The target is a tRNA nuclease CdiA C-terminal domain-containing protein from Burkholderiaceae.

Target sequence: MPAGTGAAVAGAGAAAAGKLIGSTENLTAAERGFINEMVSGGRTVEVIPSSNVGRSGDFLIDGKKYELKTMTNVVKQDSDGLSKAISSTAMDARGQSGGIIIDARNQAGMTPEIATRGISRALSRDSGSGEKIQSITIITSQGTVYVPRVPK

Starting minibinder sequence: MVKFKAFKPNEDSSPEEWYAYALVLYLFLKRDVDKEEDKEDAEDMKKNMVFLKEKLDEYAKLIAQ

A model of the two together, with the target as the first chain:
Amino acid sequence: MPAGTGAAVAGAGAAAAGKLIGSTENLTAAERGFINEMVSGGRTVEVIPSSNVGRSGDFLIDGKKYELKTMTNVVKQDSDGLSKAISSTAMDARGQSGGIIIDARNQAGMTPEIATRGISRALSRDSGSGEKIQSITIITSQGTVYVPRVPK
Amino acid sequence: MVKFKAFKPNEDSSPEEWYAYALVLYLFLKRDVDKEEDKEDAEDMKKNMVFLKEKLDEYAKLIAQ
């Protein structure tokens, strides 16, 4: 059964070339790389300019709004350090977007297990402060994890 | 827990899928909560563990049907 790969940010359904709308001028190389992958995979990506200097921008991917964070420079690369970094990144990204994407493919030591550990922490913190996170996608060099909130 | 699959839990997901996912989240919290130095974070983790345990019981009943 091939149906389990259809997540909005995964490369499922790549057929015709995608479309890029908006300027990538102010994006980092990592952000541009992510966008190029989505567009090459057939997705329509619209870049939403950030109103605040130094904040991660938002994107529409096939019409759905996401916040993209890239993670490459976490120093404490053990499970505890990386899971806490995932948690902090998720908490920083909440509130304004319909979905959160953390691209950690270039973060040494990051695995789907560590990413899930970090999100378990983030969802706990979020539940105590407004419950703004519905789901998070985390891309690692060893696989992609989609981590939704367990519904009430 | 070395193998993870992409999850897309939603209203179409089975109780088995939700149970497996909730259990993973619960077990990570159980491992980390007593080591957590930030008291507010630890309290939030404990509350989420109570919630997750209730959901695990709920999903287990649905699976047993």

All structures and outcomes below are computational predictions, and none has been confirmed by experiment.

## Candidate 1: Arg31Glu

What Arg31Glu produced was essentially unaltered predicted binding. In the binder's first helix, Arg31 had sat near the like-charged target Arg117, and glutamate turned that pairing into a salt bridge. The better charge match brought no clear benefit, so the starting design remained the current lead.

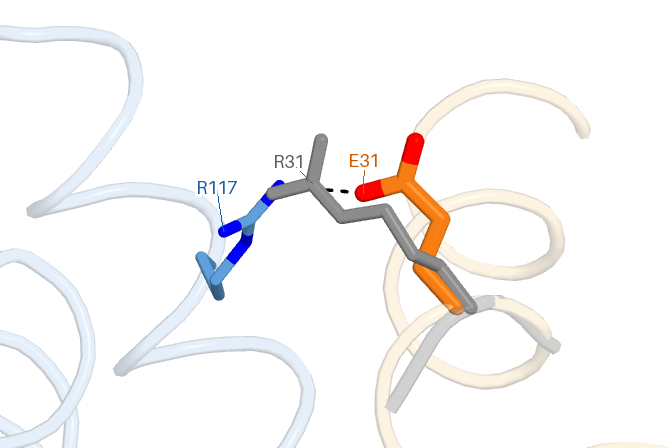
Arg31Glu beside target Arg117, with the old binder laid onto the new pose, the old side chain gray, the new one orange and the target residue blue. Here and below, any dashes link polar atoms that lie close in one sampled model; the text goes by what most predictions agree on, which may be fewer bonds.

## Candidate 2: Arg31Asp

The predicted affinity with Arg31Asp roughly equalled that of the current lead. Aspartate also removed the positive charge near target Arg117 but, one carbon shorter than glutamate, made no consistent contact. The mutation was not kept.

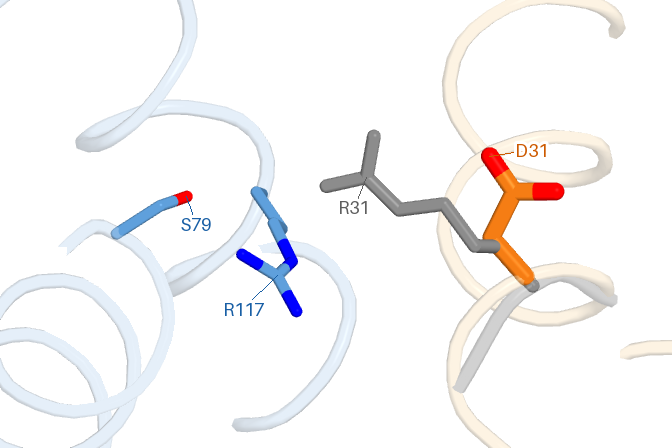
Arg31Asp with target Ser79 and Arg117.

## Candidate 3: Asp32Arg

Asp32Arg was flagged for a large predicted affinity loss. Asp32, in the binder's first helix, had formed a salt bridge with target Arg117, and the mutant could not be placed reliably on the target. Reversing the charge probably replaced attraction with repulsion.

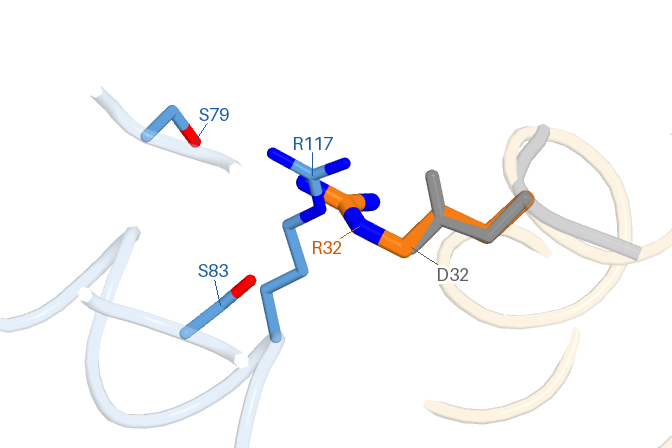
Asp32Arg laid onto the earlier design's pose, with target Ser79, Ser83 and Arg117.

## Candidate 4: Phe28Glu

The model indicated that Phe28Glu weakened the interface. From the binder's first helix, the ring had covered target Glu113, Thr116 and Arg117, whereas glutamate met only Thr116. Binder Leu25 also lost its packing and backbone hydrogen bond with target Ser120, although binder Asp44 gained contact with target Ser124. A charged group may have been costly where a nonpolar ring had lain.

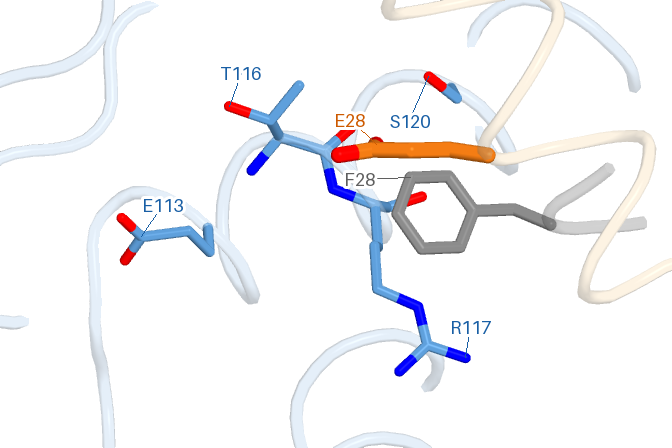
Phe28Glu with target Glu113, Thr116, Arg117 and Ser120.

## Candidate 5: Phe7Ile

When introduced into this binder, Phe7Ile had little effect on predicted binding. This loop residue had only grazed target Tyr146 and Pro148, and isoleucine grazed Tyr146 alone. Neither side chain appeared to contribute much, and Phe7 stayed.

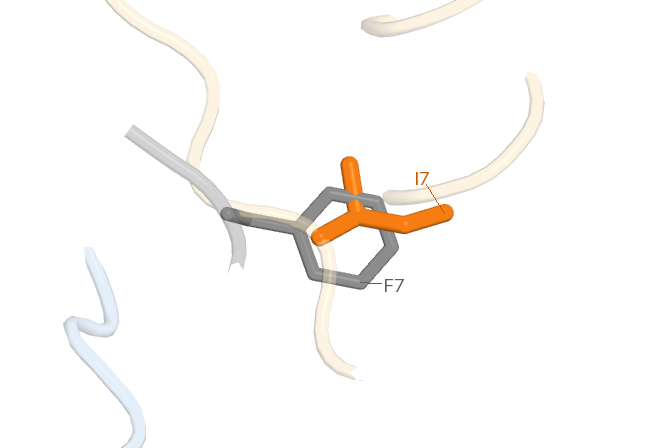
Phe7Ile, with the old binder laid onto the new pose and no target residue near enough to draw.

## Candidate 6: Asp44Ile

Asp44Ile produced much weaker predicted binding. In the binder's second helix, aspartate had rested against target Arg125, while isoleucine merely brushed Ser124, Ser127 and Gly128. Packing was also lost between binder Asp41 and target Arg125, and between binder Tyr59 and target Val150. Isoleucine branches next to the backbone, a shape that may have fitted poorly here.

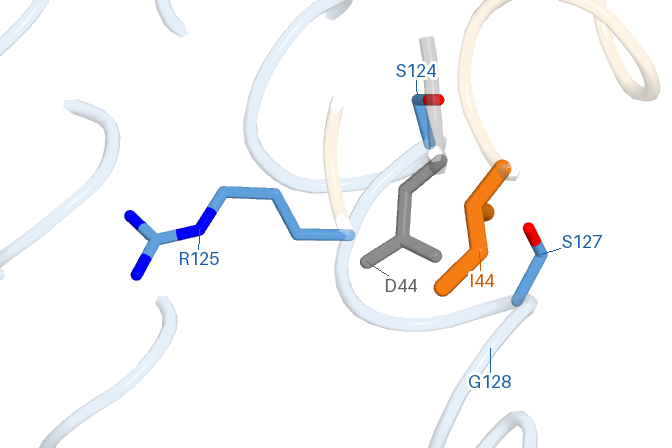
Asp44Ile with target Ser124, Arg125, Ser127 and Gly128.

## Candidate 7: Phe51Trp

The computed affinity with Phe51Trp trailed that of the current lead. The larger ring, on the binder's second helix, kept contact with target Val150 and Lys152 and added Pro151, but binder Leu52 came away from Val150. The extra bulk apparently gained its contact at a neighbour's expense.

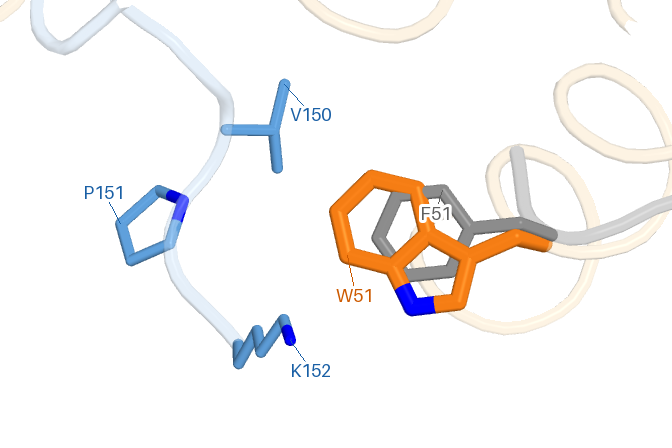
Phe51Trp with target Val150, Pro151 and Lys152.

## Candidate 8: Met45Ile

Met45Ile was flagged as making little difference to predicted affinity. Methionine, in the binder's second helix, had skimmed target Arg121 and Ser124, and isoleucine skimmed only Ser124. The backbone hydrogen bond from binder Leu25 to target Ser120 disappeared without evident cost. The current lead was unchanged.

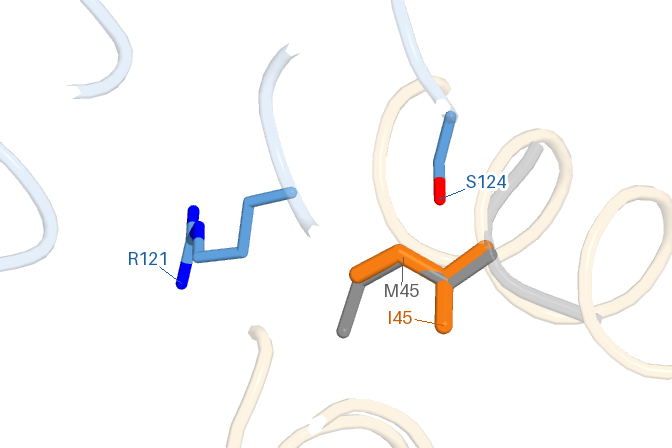
Met45Ile with target Arg121 and Ser124.

## Candidate 9: Leu52Phe

According to the model, Leu52Phe greatly weakened the interface. Leucine had reached from the binder's second helix to target Val150, and phenylalanine left the binding arrangement uncertain. Several binder side chains already surrounded Val150, so there may have been no room for a rigid ring.

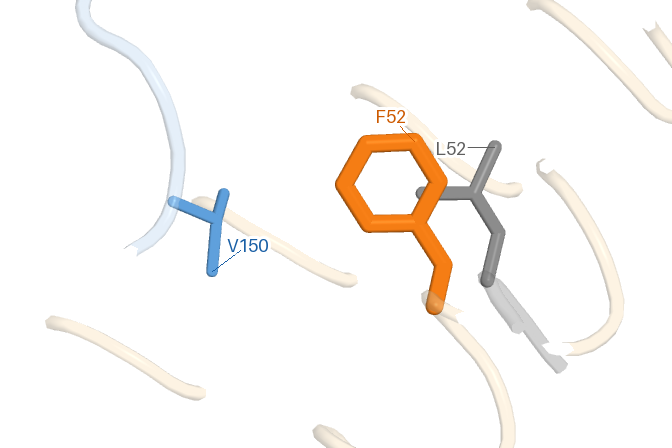
Leu52Phe with target Val150.

## Candidate 10: Phe28Asp

Introducing Phe28Asp impaired predicted binding. Of the ring's target partners, aspartate retained only Arg117. Binder Phe4 left target Pro112, and binder Leu25 lost its hydrogen bond to target Ser120. As with glutamate, an acid seemed ill suited to this patch, perhaps partly because target Glu113 lay nearby.

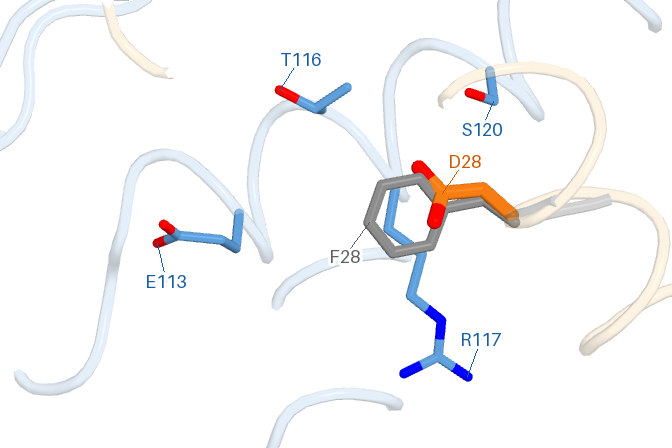
Phe28Asp with target Glu113, Thr116, Arg117 and Ser120.

## Candidate 11: Phe28Leu

What Phe28Leu produced was about the same predicted binding. Leucine contacted only target Thr116, and the binder shifted: its Phe4 left target Pro112 and met target Phe34, Met38 and Thr137, while its Leu25 separated from target Ser120. Glutamate had kept the same lone partner and fared worse, suggesting that nonpolar character mattered. Phe28 was retained.

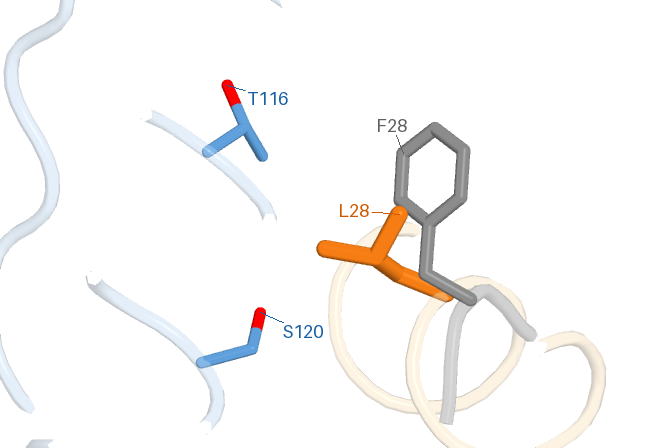
Phe28Leu with target Thr116 and Ser120, the old binder laid onto the new pose.

## Candidate 12: Lys55Leu

The expected affinity with Lys55Leu fell far behind that of the current lead. Lysine, in the binder's second helix, had lain against target Val150 and hydrogen-bonded to the backbone of Pro151 and Lys152. The mutant had no dependable placement, plausibly because a leucine side chain cannot donate those bonds.

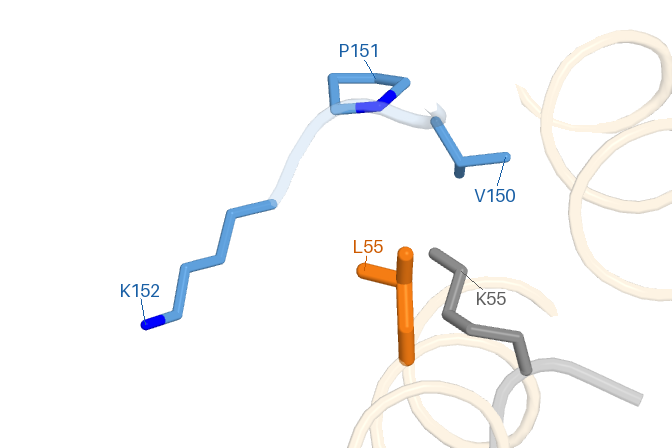
Lys55Leu with target Val150, Pro151 and Lys152.

## Candidate 13: Phe28Val

Phe28Val was flagged as roughly neutral for predicted affinity and was not kept. Valine touched only target Arg117, as aspartate had, again pointing to charge as the acids' problem. Binder Leu25 traded target Ser120 for Val147, binder Phe4 lost target Pro112, and binder Asp44 gained target Ser124.

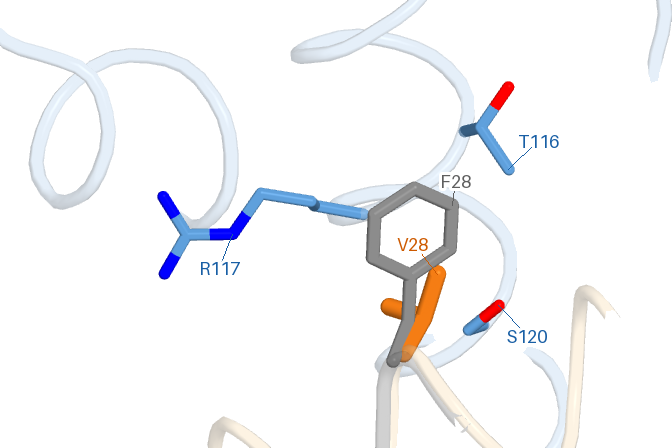
Phe28Val with target Thr116, Arg117 and Ser120, the old binder laid onto the new pose.

## Candidate 14: Asp44Leu

The model indicated that Asp44Leu strengthened the interface, and this candidate became the current lead. Leucine preserved the contact with target Arg125 and added Gly128, although binder Tyr59 lost target Val150. Given isoleucine's result, hydrophobicity alone could not explain the gain. Branching farther from the backbone probably let leucine settle against the target helix.

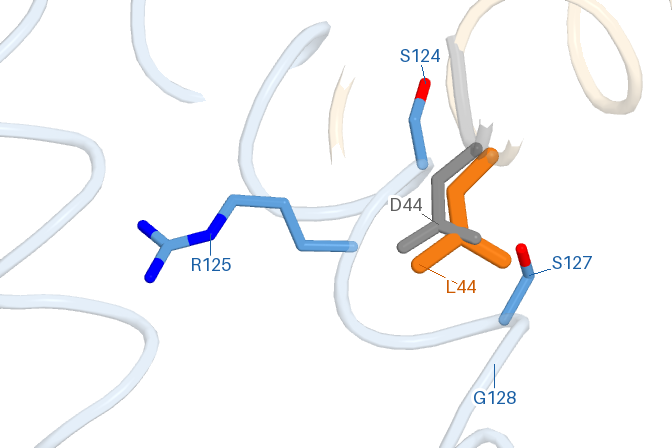
Asp44Leu with target Ser124, Arg125, Ser127 and Gly128.

## Candidate 15: Asp41Asn

When added to the current lead, Asp41Asn impaired predicted binding and was dropped. Aspartate, in the binder's second helix, had formed salt bridges with target Arg121 and Arg125. The similarly sized but neutral asparagine still lay against Arg125 yet lost both bridges, implying that the charge was what counted.

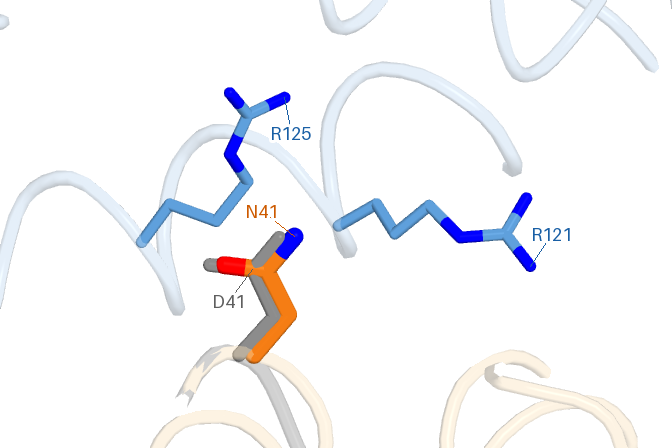
Asp41Asn with target Arg121 and Arg125.

## Candidate 16: Pro9Ile

Pro9Ile produced tighter predicted binding and joined Asp44Leu in the current lead. Both residues at this binder loop position contacted target Pro148, so the contacts did not explain the gain. Replacing proline frees the backbone and supplies an amide hydrogen, which may have helped beside the target strand.

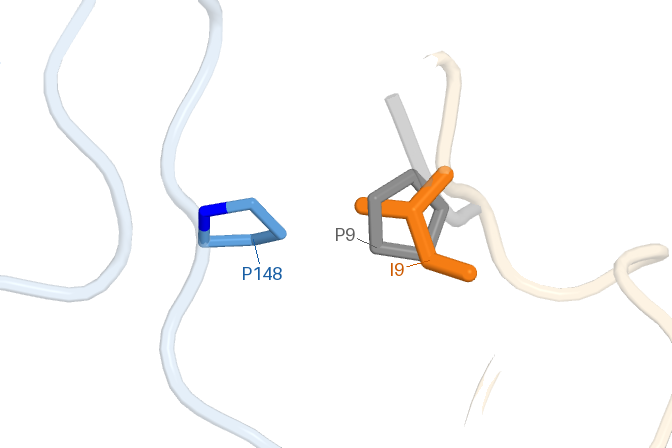
Pro9Ile with target Pro148.

## Candidate 17: Arg31Glu

The predicted affinity conferred by Arg31Glu exceeded that of the current lead, and the mutation was kept. A salt bridge again replaced the like-charge pairing with target Arg117, and binder Lys35 no longer sat close to that arginine. Binder Phe7 and Ile9 gained backbone-to-backbone hydrogen bonds with target Tyr146, and binder Ala6 met target Pro112. Binder Tyr21 lost its packing against target Pro148, and binder Leu25 its hydrogen bond to target Ser120.

The same mutation had been neutral in the starting design, so its benefit seemed to depend on Leu44, Ile9 or both in the binder.

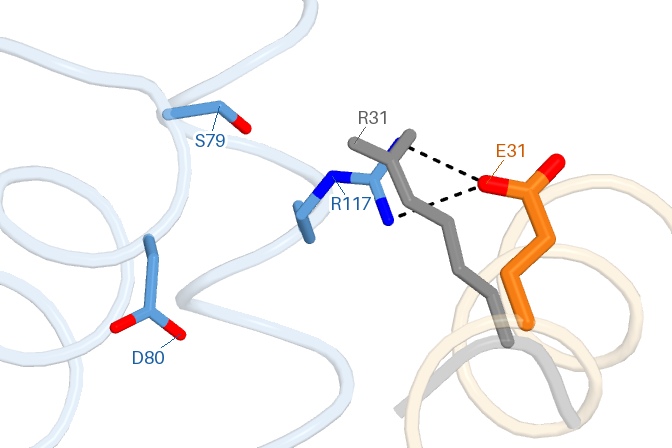
Arg31Glu with target Ser79, Asp80 and Arg117.

## The final design

The best design overall combined Pro9Ile, Arg31Glu and Asp44Leu. Its predicted binding was far better than that of the starting design, and its interface was modelled with confidence.

Final sequence: MVKFKAFKINEDSSPEEWYAYALVLYLFLKEDVDKEEDKEDAELMKKNMVFLKEKLDEYAKLIAQ

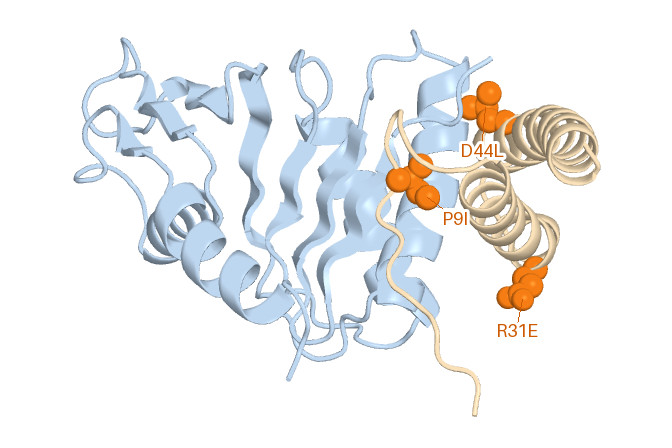
The whole final complex, with the target pale blue, the binder pale orange and the side chains that differ from the start as orange spheres.

## What the target wants from a binder

Along the target helix bearing Arg117, Arg121 and Arg125, the predictions favored acidic binder residues: Asp32, Asp41 and, alongside the other retained mutations, Glu31. Binder Glu36 also paired with target Arg121 but was never varied. Among these charges, binder position 28 needed a nonpolar side chain, with phenylalanine, leucine and valine about equal, and position 44 did best with leucine.

Around target Val150, the predictions favored keeping binder Phe51 and Leu52 for packing and Lys55 for hydrogen bonds to the target backbone. Binder Trp18 and Tyr21 completed that cluster, untested. Beside the target strand from Tyr146 to Pro148, isoleucine was preferred to proline at binder position 9.

The binder changes to avoid, by these predictions, were reversing the charge at 32, neutralizing 41, placing an acid at 28 or isoleucine at 44, enlarging 51 or 52, and removing the hydrogen-bond donor at 55.